# Design review: a minibinder against a ribosomal subunit interface protein

The target was a ribosomal subunit interface protein from unclassified Candidatus Peregrinibacteria.

Target sequence: MLVHTHVTNLTAPEKEQFESYLEKKLDRIRVFIEAHYPDKDTVKMDVHIQKHNKHTAFEFEYVLHLPRVHQPLVTSETKHTITEPMDSATEKMEGRLRRHFKKLTRE

Starting binder sequence: NSKEEYEFFSYYYDKLQNLFDEYIEEADEIDFDNEEFYELQRQLANAAKEFRKSILEADSRKEIIYYYRKYLRKAYRIVDEIRELLAS

Predicted starting complex, target first:
């Protein structure tokens, strides 16, 4: 899985916290990807985090591009902390992937 | 006070975001190889993205409610179009 990360309006400590936490969350998604795609380089993930000062809110987004799928799988959460939206968006993405691969394996 | 303003924002943000997630997931389960259907799925995803961009920049409770109602109506309209397409 090829990953590109987009960080907007985070301080250096906030960016460090985000980056250190992100790898563990990506590993959970990689389990699904590596189980279903032998050529993992055909799967692309864009990760976005942005701090919005107006609400002191951290917006986190996954955009997962799967081969031969018409729409990317997108999950997003916005919370008052950095790690909460990362947890929630990852859980949503795992649910989306579970449903997606269950559908593909139905005979 | 800023906690109260965040909770107001978060209530409307989560409520409509969860509805968009539900609609997007329901559409993803439909096996219909049709260009109009694929376009409506794109419109639904784009509406969710536009909602997030708009409400995150809202300056007041009134603007939060305005964007919530605007994109709720847009979500309903797109889903109705999907349902009509599938019924035809």
């Amino acid at each position: 899985m090829l990953v590109h990360t987009h960080v907007t309006n985070l301080t250096a400590p906030e960016k460090e916290q985000f980056e250190s936490y992100l790898e563990k969350k990506l590993d959970r998604i990689r389990v699904f990807i590596e189980a279903h795609y032998p050529d993992k380089d055909t799967v692309k993930m864009d990760v976005h985090i942005q701090k919005h000062n107006k609400h002191t809110a951290f917006e986190f987004e996954y955009v997962l591009h799967l081969p031969r799928v018409h729409q990317p799988l997108v999950t997003s959460e916005t919370k008052h902390t950095i790690t909460e939206p990362m947890d929630s968006a990852t859980e949503k993405m795992e649910g989306r992937l579970r449903r997606h691969f269950k559908k593909l394996t139905r005979e | 006070n800023s906690k109260e303003e965040y909770e107001f924002f978060s209530y409307y943000y989560d409520k409509l975001q969860n509805l968009f997630d539900e609609y997007i997931e329901e559409a993803d389960e439909i096996d219909f190889d049709n260009e109009e259907f694929y376009e409506l799925q794109r419109q639904l995803a784009n509406a969710a993205k536009e909602f997030r961009k708009s409400i995150l920049e809202a300056d007041s409770r009134k603007e939060i409610i305005y964007y919530y109602r605007k994109y709720l109506r847009k979500a309903y309209r797109i889903v109705d179009e999907i349902r009509e397409l599938l019924a035809s």

All structures and binding effects described here were computed, not measured, and may be mistaken.

## I55P

The replacement I55P, in the binder's second helix, sent computed binding sharply down. I55 had only grazed target H55, and proline made no lasting contact. Binder L56 also came away from target E59, and binder Q41 from target Q71. Proline cannot donate a backbone hydrogen bond, so it probably distorted the helix.

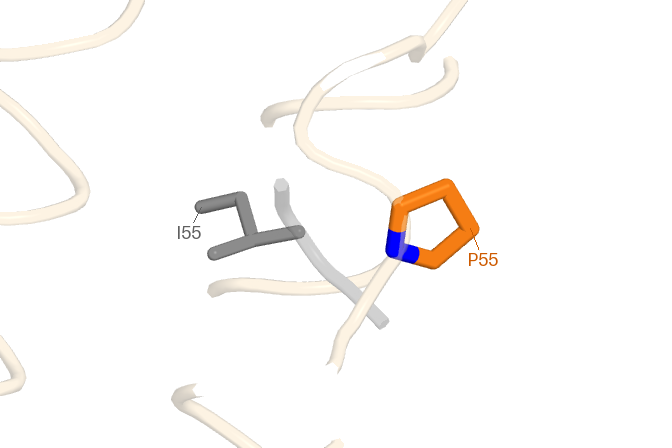
I55P, with the old binder overlaid on the new pose, the old side chain gray and the new one orange; target residues, blue in close-ups, are too distant to appear. Only one of the repeated predictions is pictured each time, with dashes for its possible hydrogen bonds; some don't hold up in repeat predictions, and the text doesn't count them.

## I30L/R52Y

With I30L in a binder loop and R52Y in the second helix, predicted affinity was far lower. I30 had been marginal to the interface, whereas R52 had formed salt bridges with target E59 and E61. Tyrosine lacks the charge to pair with those acids, but the candidate could not be placed reliably, leaving the cause uncertain.

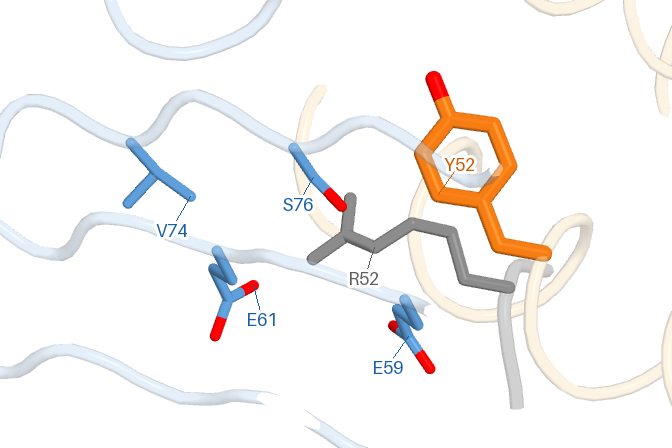
R52Y, shown with target E59, E61, V74 and S76.

## Y6N/I55N

Placing asparagine in the first and second helices, Y6N/I55N, weakened the modelled interaction. Y6 had lain against target K79 and H80 and hydrogen-bonded to the H80 backbone; N6 kept only the H80 packing. N55, like I55, just brushed target H55. Losing tyrosine seemed the likelier cause, though the replacements were not separated.

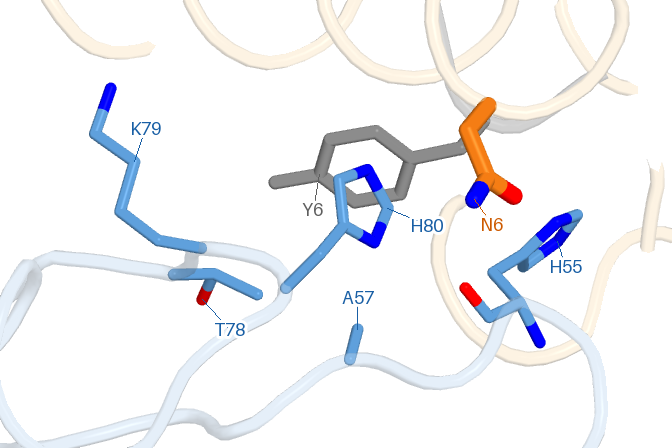
Y6N among target H55, A57, T78, K79 and H80.

## Y6L/D28E

The first-helix pair Y6L/D28E left computed binding about level, and the starting sequence remained the working design. L6 rested against target H55 and H80 but gave up tyrosine's K79 contact and backbone hydrogen bond. E28 reproduced the salt bridge to target R96 and the backbone hydrogen bond with target K103 that D28 had made.

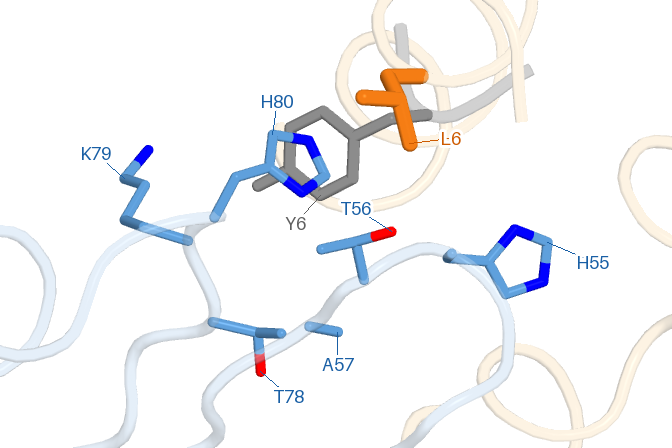
Y6L with target H55, T56, A57, T78, K79 and H80.

## E29K/L56Y

The candidate carrying E29K/L56Y was much less likely to bind, by the model. E29, in the first helix, had paired with target R99, while L56, in the second, had leaned on target H52 and E59. No dependable arrangement of the new complex emerged. Repulsion between lysine and arginine, or crowding by the larger tyrosine, could have been responsible.

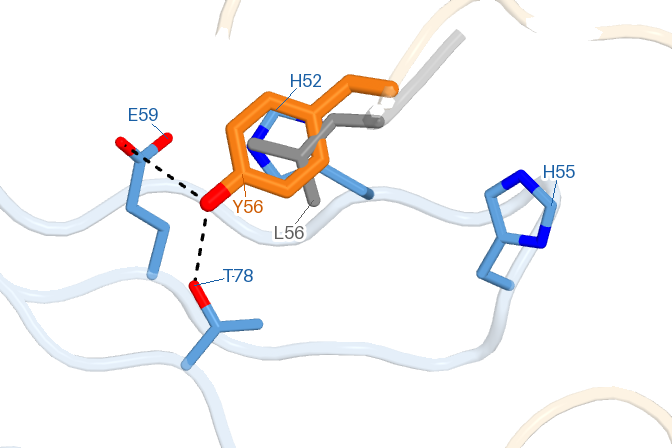
L56Y beside target H52, H55, E59 and T78.

## D14R/E57N

Combining D14R in the first helix with E57N in the second lowered predicted affinity. D14 had formed a salt bridge with target K79, despite lying near the acidic E77, and arginine engaged neither. N57 exchanged a hydrogen bond to target H52 for a backbone hydrogen bond with target K54, and binder A58 lost its bond to target H55. Either replacement could have carried the cost.

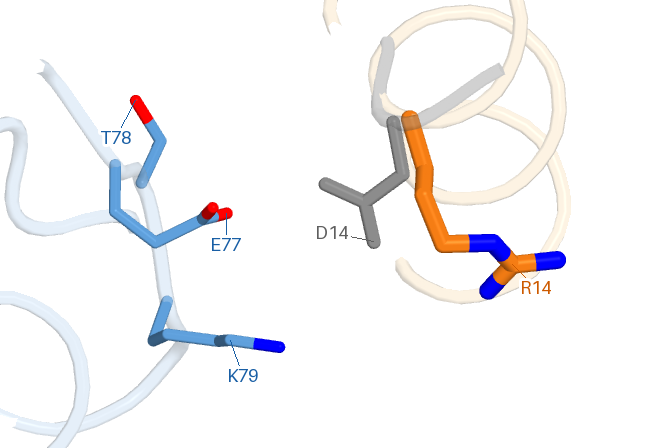
D14R with target E77, T78 and K79.

## I30V

Shortening a binder loop residue through I30V made no real difference to the modelled interaction, and the replacement was not kept. Both side chains only skimmed target K103, so the missing methyl group probably had little to contribute.

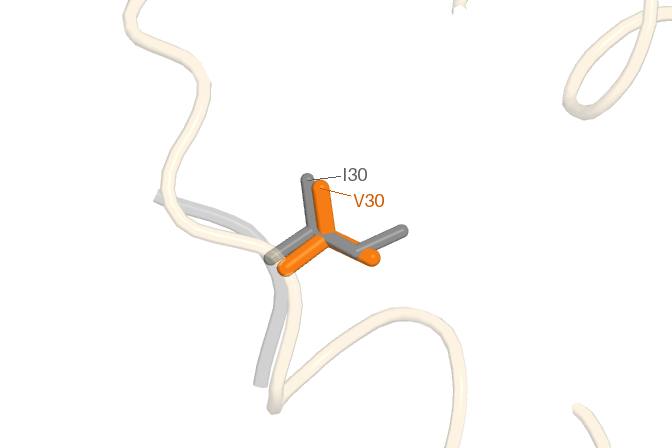
I30V, with no target residue near enough to be drawn.

## D28E

On its own, the first-helix replacement D28E raised computed binding, and it entered the working design. The salt bridge to target R96 and the backbone hydrogen bond with target K103 persisted, so the contacts did not explain the gain. Glutamate's longer reach or greater preference for helices may have helped. In hindsight, Y6L had probably cancelled this benefit in the earlier pair.

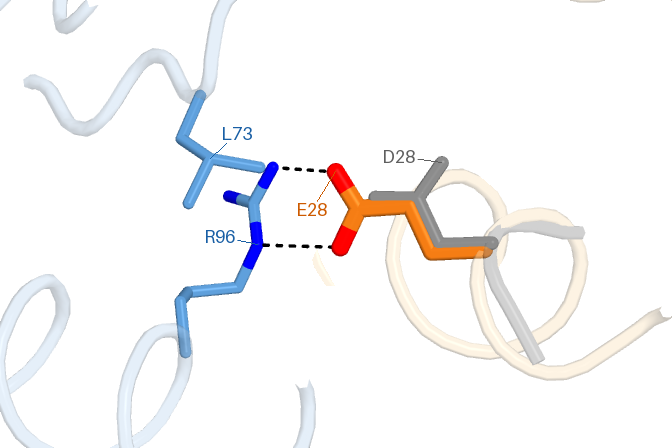
D28E next to target L73 and R96.

## K3E/L56N

The K3E/L56N candidate was predicted to bind more tightly and became the working design. Early in the first helix, K3 had lacked a stable partner, whereas E3 hydrogen-bonded to target H80. In the second helix, N56 retained leucine's packing against target H52 and added hydrogen bonds to E59 and T78, plus a backbone hydrogen bond with H55.

A small amide plausibly suited this polar patch better than a hydrocarbon, although either replacement could have supplied the gain. It came even though binder R52 lost its salt bridge to target E59.

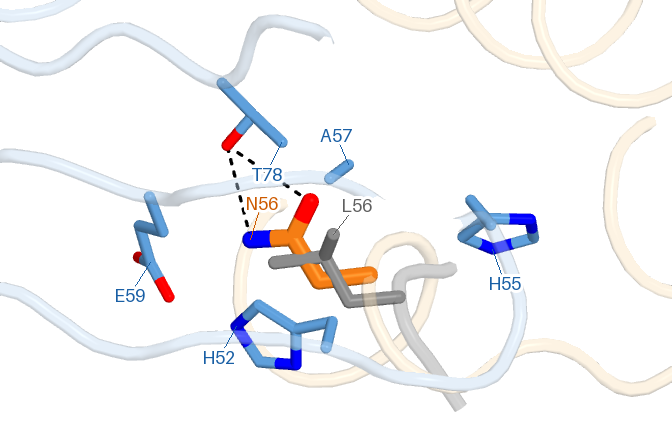
L56N among target H52, H55, A57, E59 and T78.

## E29K/Q41R

Adding positive charge to the first and second helices with E29K/Q41R made the modelled interaction much weaker. In the working design E29 had paired with target R106, but K29 merely grazed target K103. R41, like the glutamine before it, hardly reached target Q71. Both candidates containing E29K had fared badly, suggesting repulsion from the target's basic helix, though it was never tested alone.

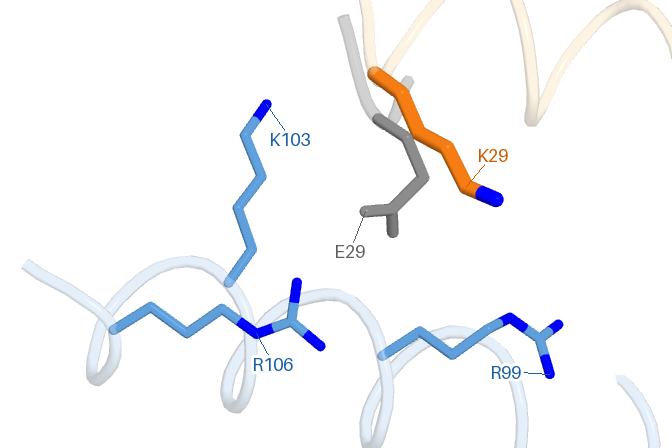
E29K with target R99, K103 and R106.

## R42M

Predicted affinity was essentially unchanged by R42M, in the second helix, and the working design kept its arginine. R42 had rested against target Q71, while methionine made only glancing contact. That packing appeared to matter little.

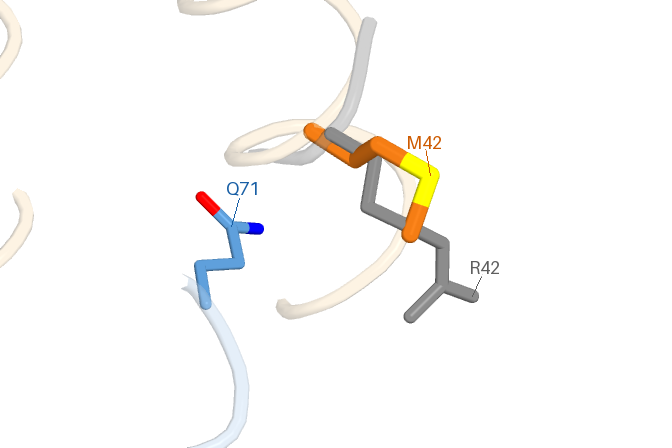
R42M beside target Q71.

## D21Y/R52K

Computed binding fell steeply with D21Y/R52K. In the first helix, Y21 lay against target K92 but could not replace aspartate's salt bridge to it. In the second, K52 looked well accommodated, pairing with target E59 as well as E61 and hydrogen-bonding to S76. The contacts therefore pointed toward the lost charge at binder position 21, without ruling out a cost from R52K.

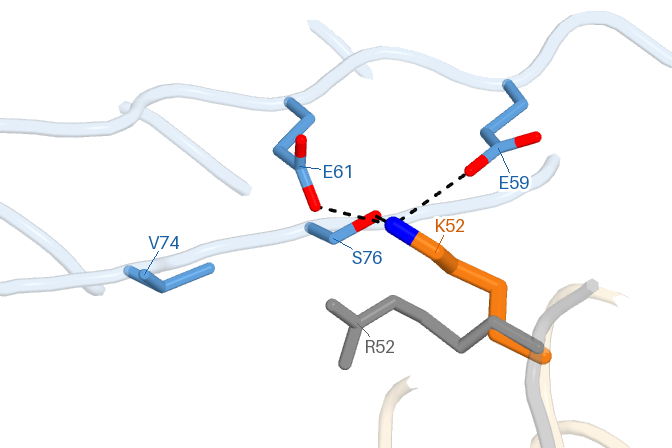
R52K with target E59, E61, V74 and S76.

## Y6H/R42M

With Y6H in the first helix and R42M in the second, the binder was predicted to bind more weakly. H6 still touched target H80 and found a hydrogen bond to the target H55 backbone. However, it lost tyrosine's packing against A57 and K79 and its bond to the H80 backbone. M42 again sat loosely by target Q71. Because R42M alone had been neutral, the smaller ring at position 6 was the probable cause.

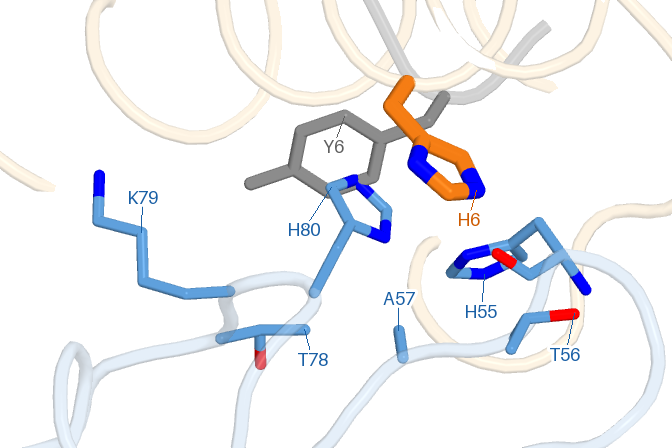
Y6H among target H55, T56, A57, T78, K79 and H80.

## N56V

The single second-helix replacement N56V lowered predicted affinity. Valine stayed against target H52, but the hydrogen bonds with target H55, E59 and T78 disappeared, as did the backbone bond from neighbouring binder I55 to H55. This supported the idea that the site rewarded a polar side chain. Valine's branched shape, a poor fit for helices, may also have contributed.

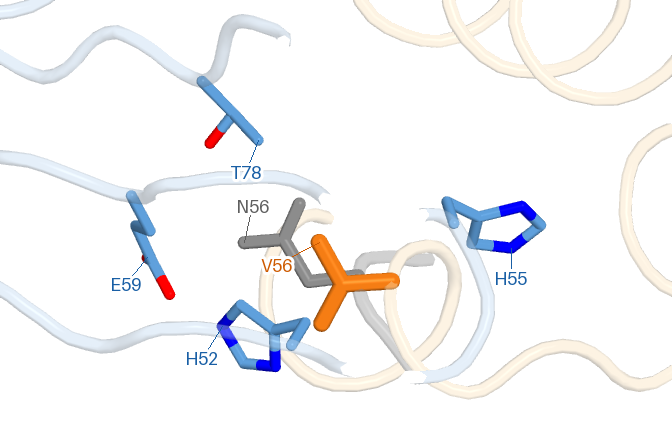
N56V beside target H52, H55, E59 and T78.

## Q17N/Q41E

The modelled interaction grew stronger with Q17N/Q41E, and both replacements joined the working design. In the first helix, Q17 had only brushed target S76 and K92, while the shorter N17 hydrogen-bonded to the S76 backbone. Nearby, binder Y13 gained a bond to the target T78 backbone, and binder N18 gained one to target K92.

In the second helix, E41 remained at the fringe of target Q71. The new bonds suggested Q17N as the main contributor, but the added negative charge could also have helped.

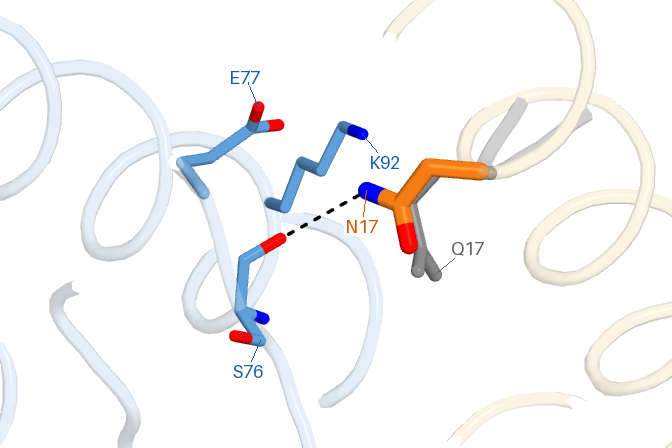
Q17N with target S76, E77 and K92.

## E29S

At the end of the first helix, E29S left predicted affinity roughly where it was and was not adopted. E29 had formed salt bridges with target R99 and R106, whereas serine scarcely reached target K103. Exposed salt bridges often yield little net benefit because water competes for the charges. Any harm from E29K was thus more plausibly due to adding a positive charge than to removing the acid.

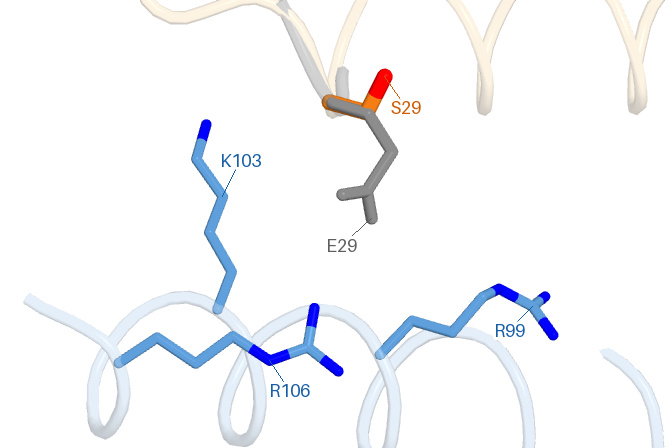
E29S with target R99, K103 and R106.

## Y6F/D14F

Introducing phenylalanines into the first helix, Y6F/D14F, drove computed binding far down. F6 preserved the packing against target A57, K79 and H80 but had no hydroxyl for the H80 backbone. F14 lost the salt bridge to target K79 and offered little packing in return. The hydrogen bond from binder N18 to target K92 also vanished. The missing polar contacts probably mattered, but their shares could not be separated.

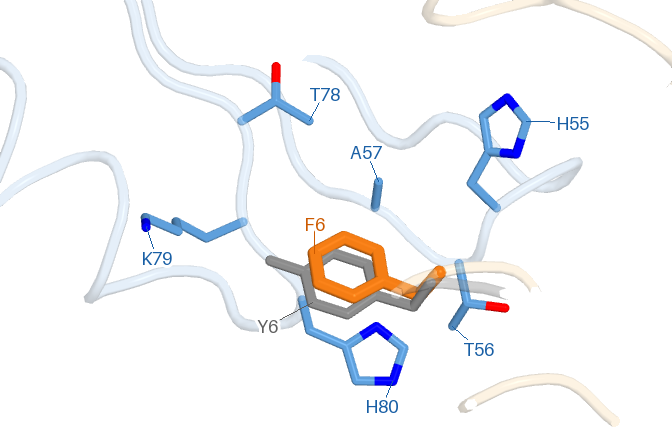
Y6F among target H55, T56, A57, T78, K79 and H80.

## K3E/Q17N/D28E/Q41E/L56N

The best design overall carried K3E/Q17N/D28E/Q41E/L56N. It was predicted to bind far more tightly than the starting binder, and its interface was modelled with confidence.

Final binder sequence: NSEEEYEFFSYYYDKLNNLFDEYIEEAEEIDFDNEEFYELERQLANAAKEFRKSINEADSRKEIIYYYRKYLRKAYRIVDEIRELLAS

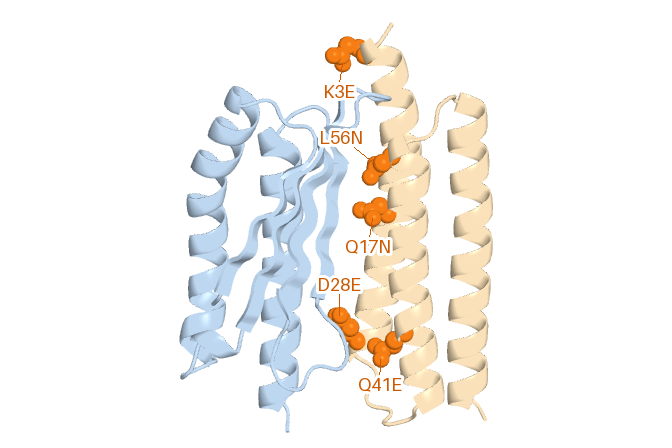
The whole final complex, with the target pale blue, the binder pale orange and the side chains that differ from the start as orange spheres.

The predictions favored a first helix that combined packing with hydrogen bonds to the target backbone from S76 to H80. Tyrosine at binder position 6 supplied both, and no candidate replacing it improved computed binding. Binder F9 and Y13, never varied, packed along the same stretch, while E3 and N17 added hydrogen bonds, each having arrived with another replacement.

Acidic side chains were favored opposite the target's basic residues: binder D14 against K79, D21 against K92 and E28 against R96. Only the preference for glutamate over aspartate at position 28 was isolated. On the second helix, the predictions favored asparagine at position 56, bonding to target E59 and T78, and were consistent with keeping arginine at position 52 near target E61.

Binder positions 29, 30 and 42 tolerated serine, valine and methionine, respectively, without benefit. The predictions argued against proline at 55 and valine at 56. Less directly, through paired replacements, they also discouraged positive charge at 14 or 29 and aromatic rings at 14, 21, 52 or 56.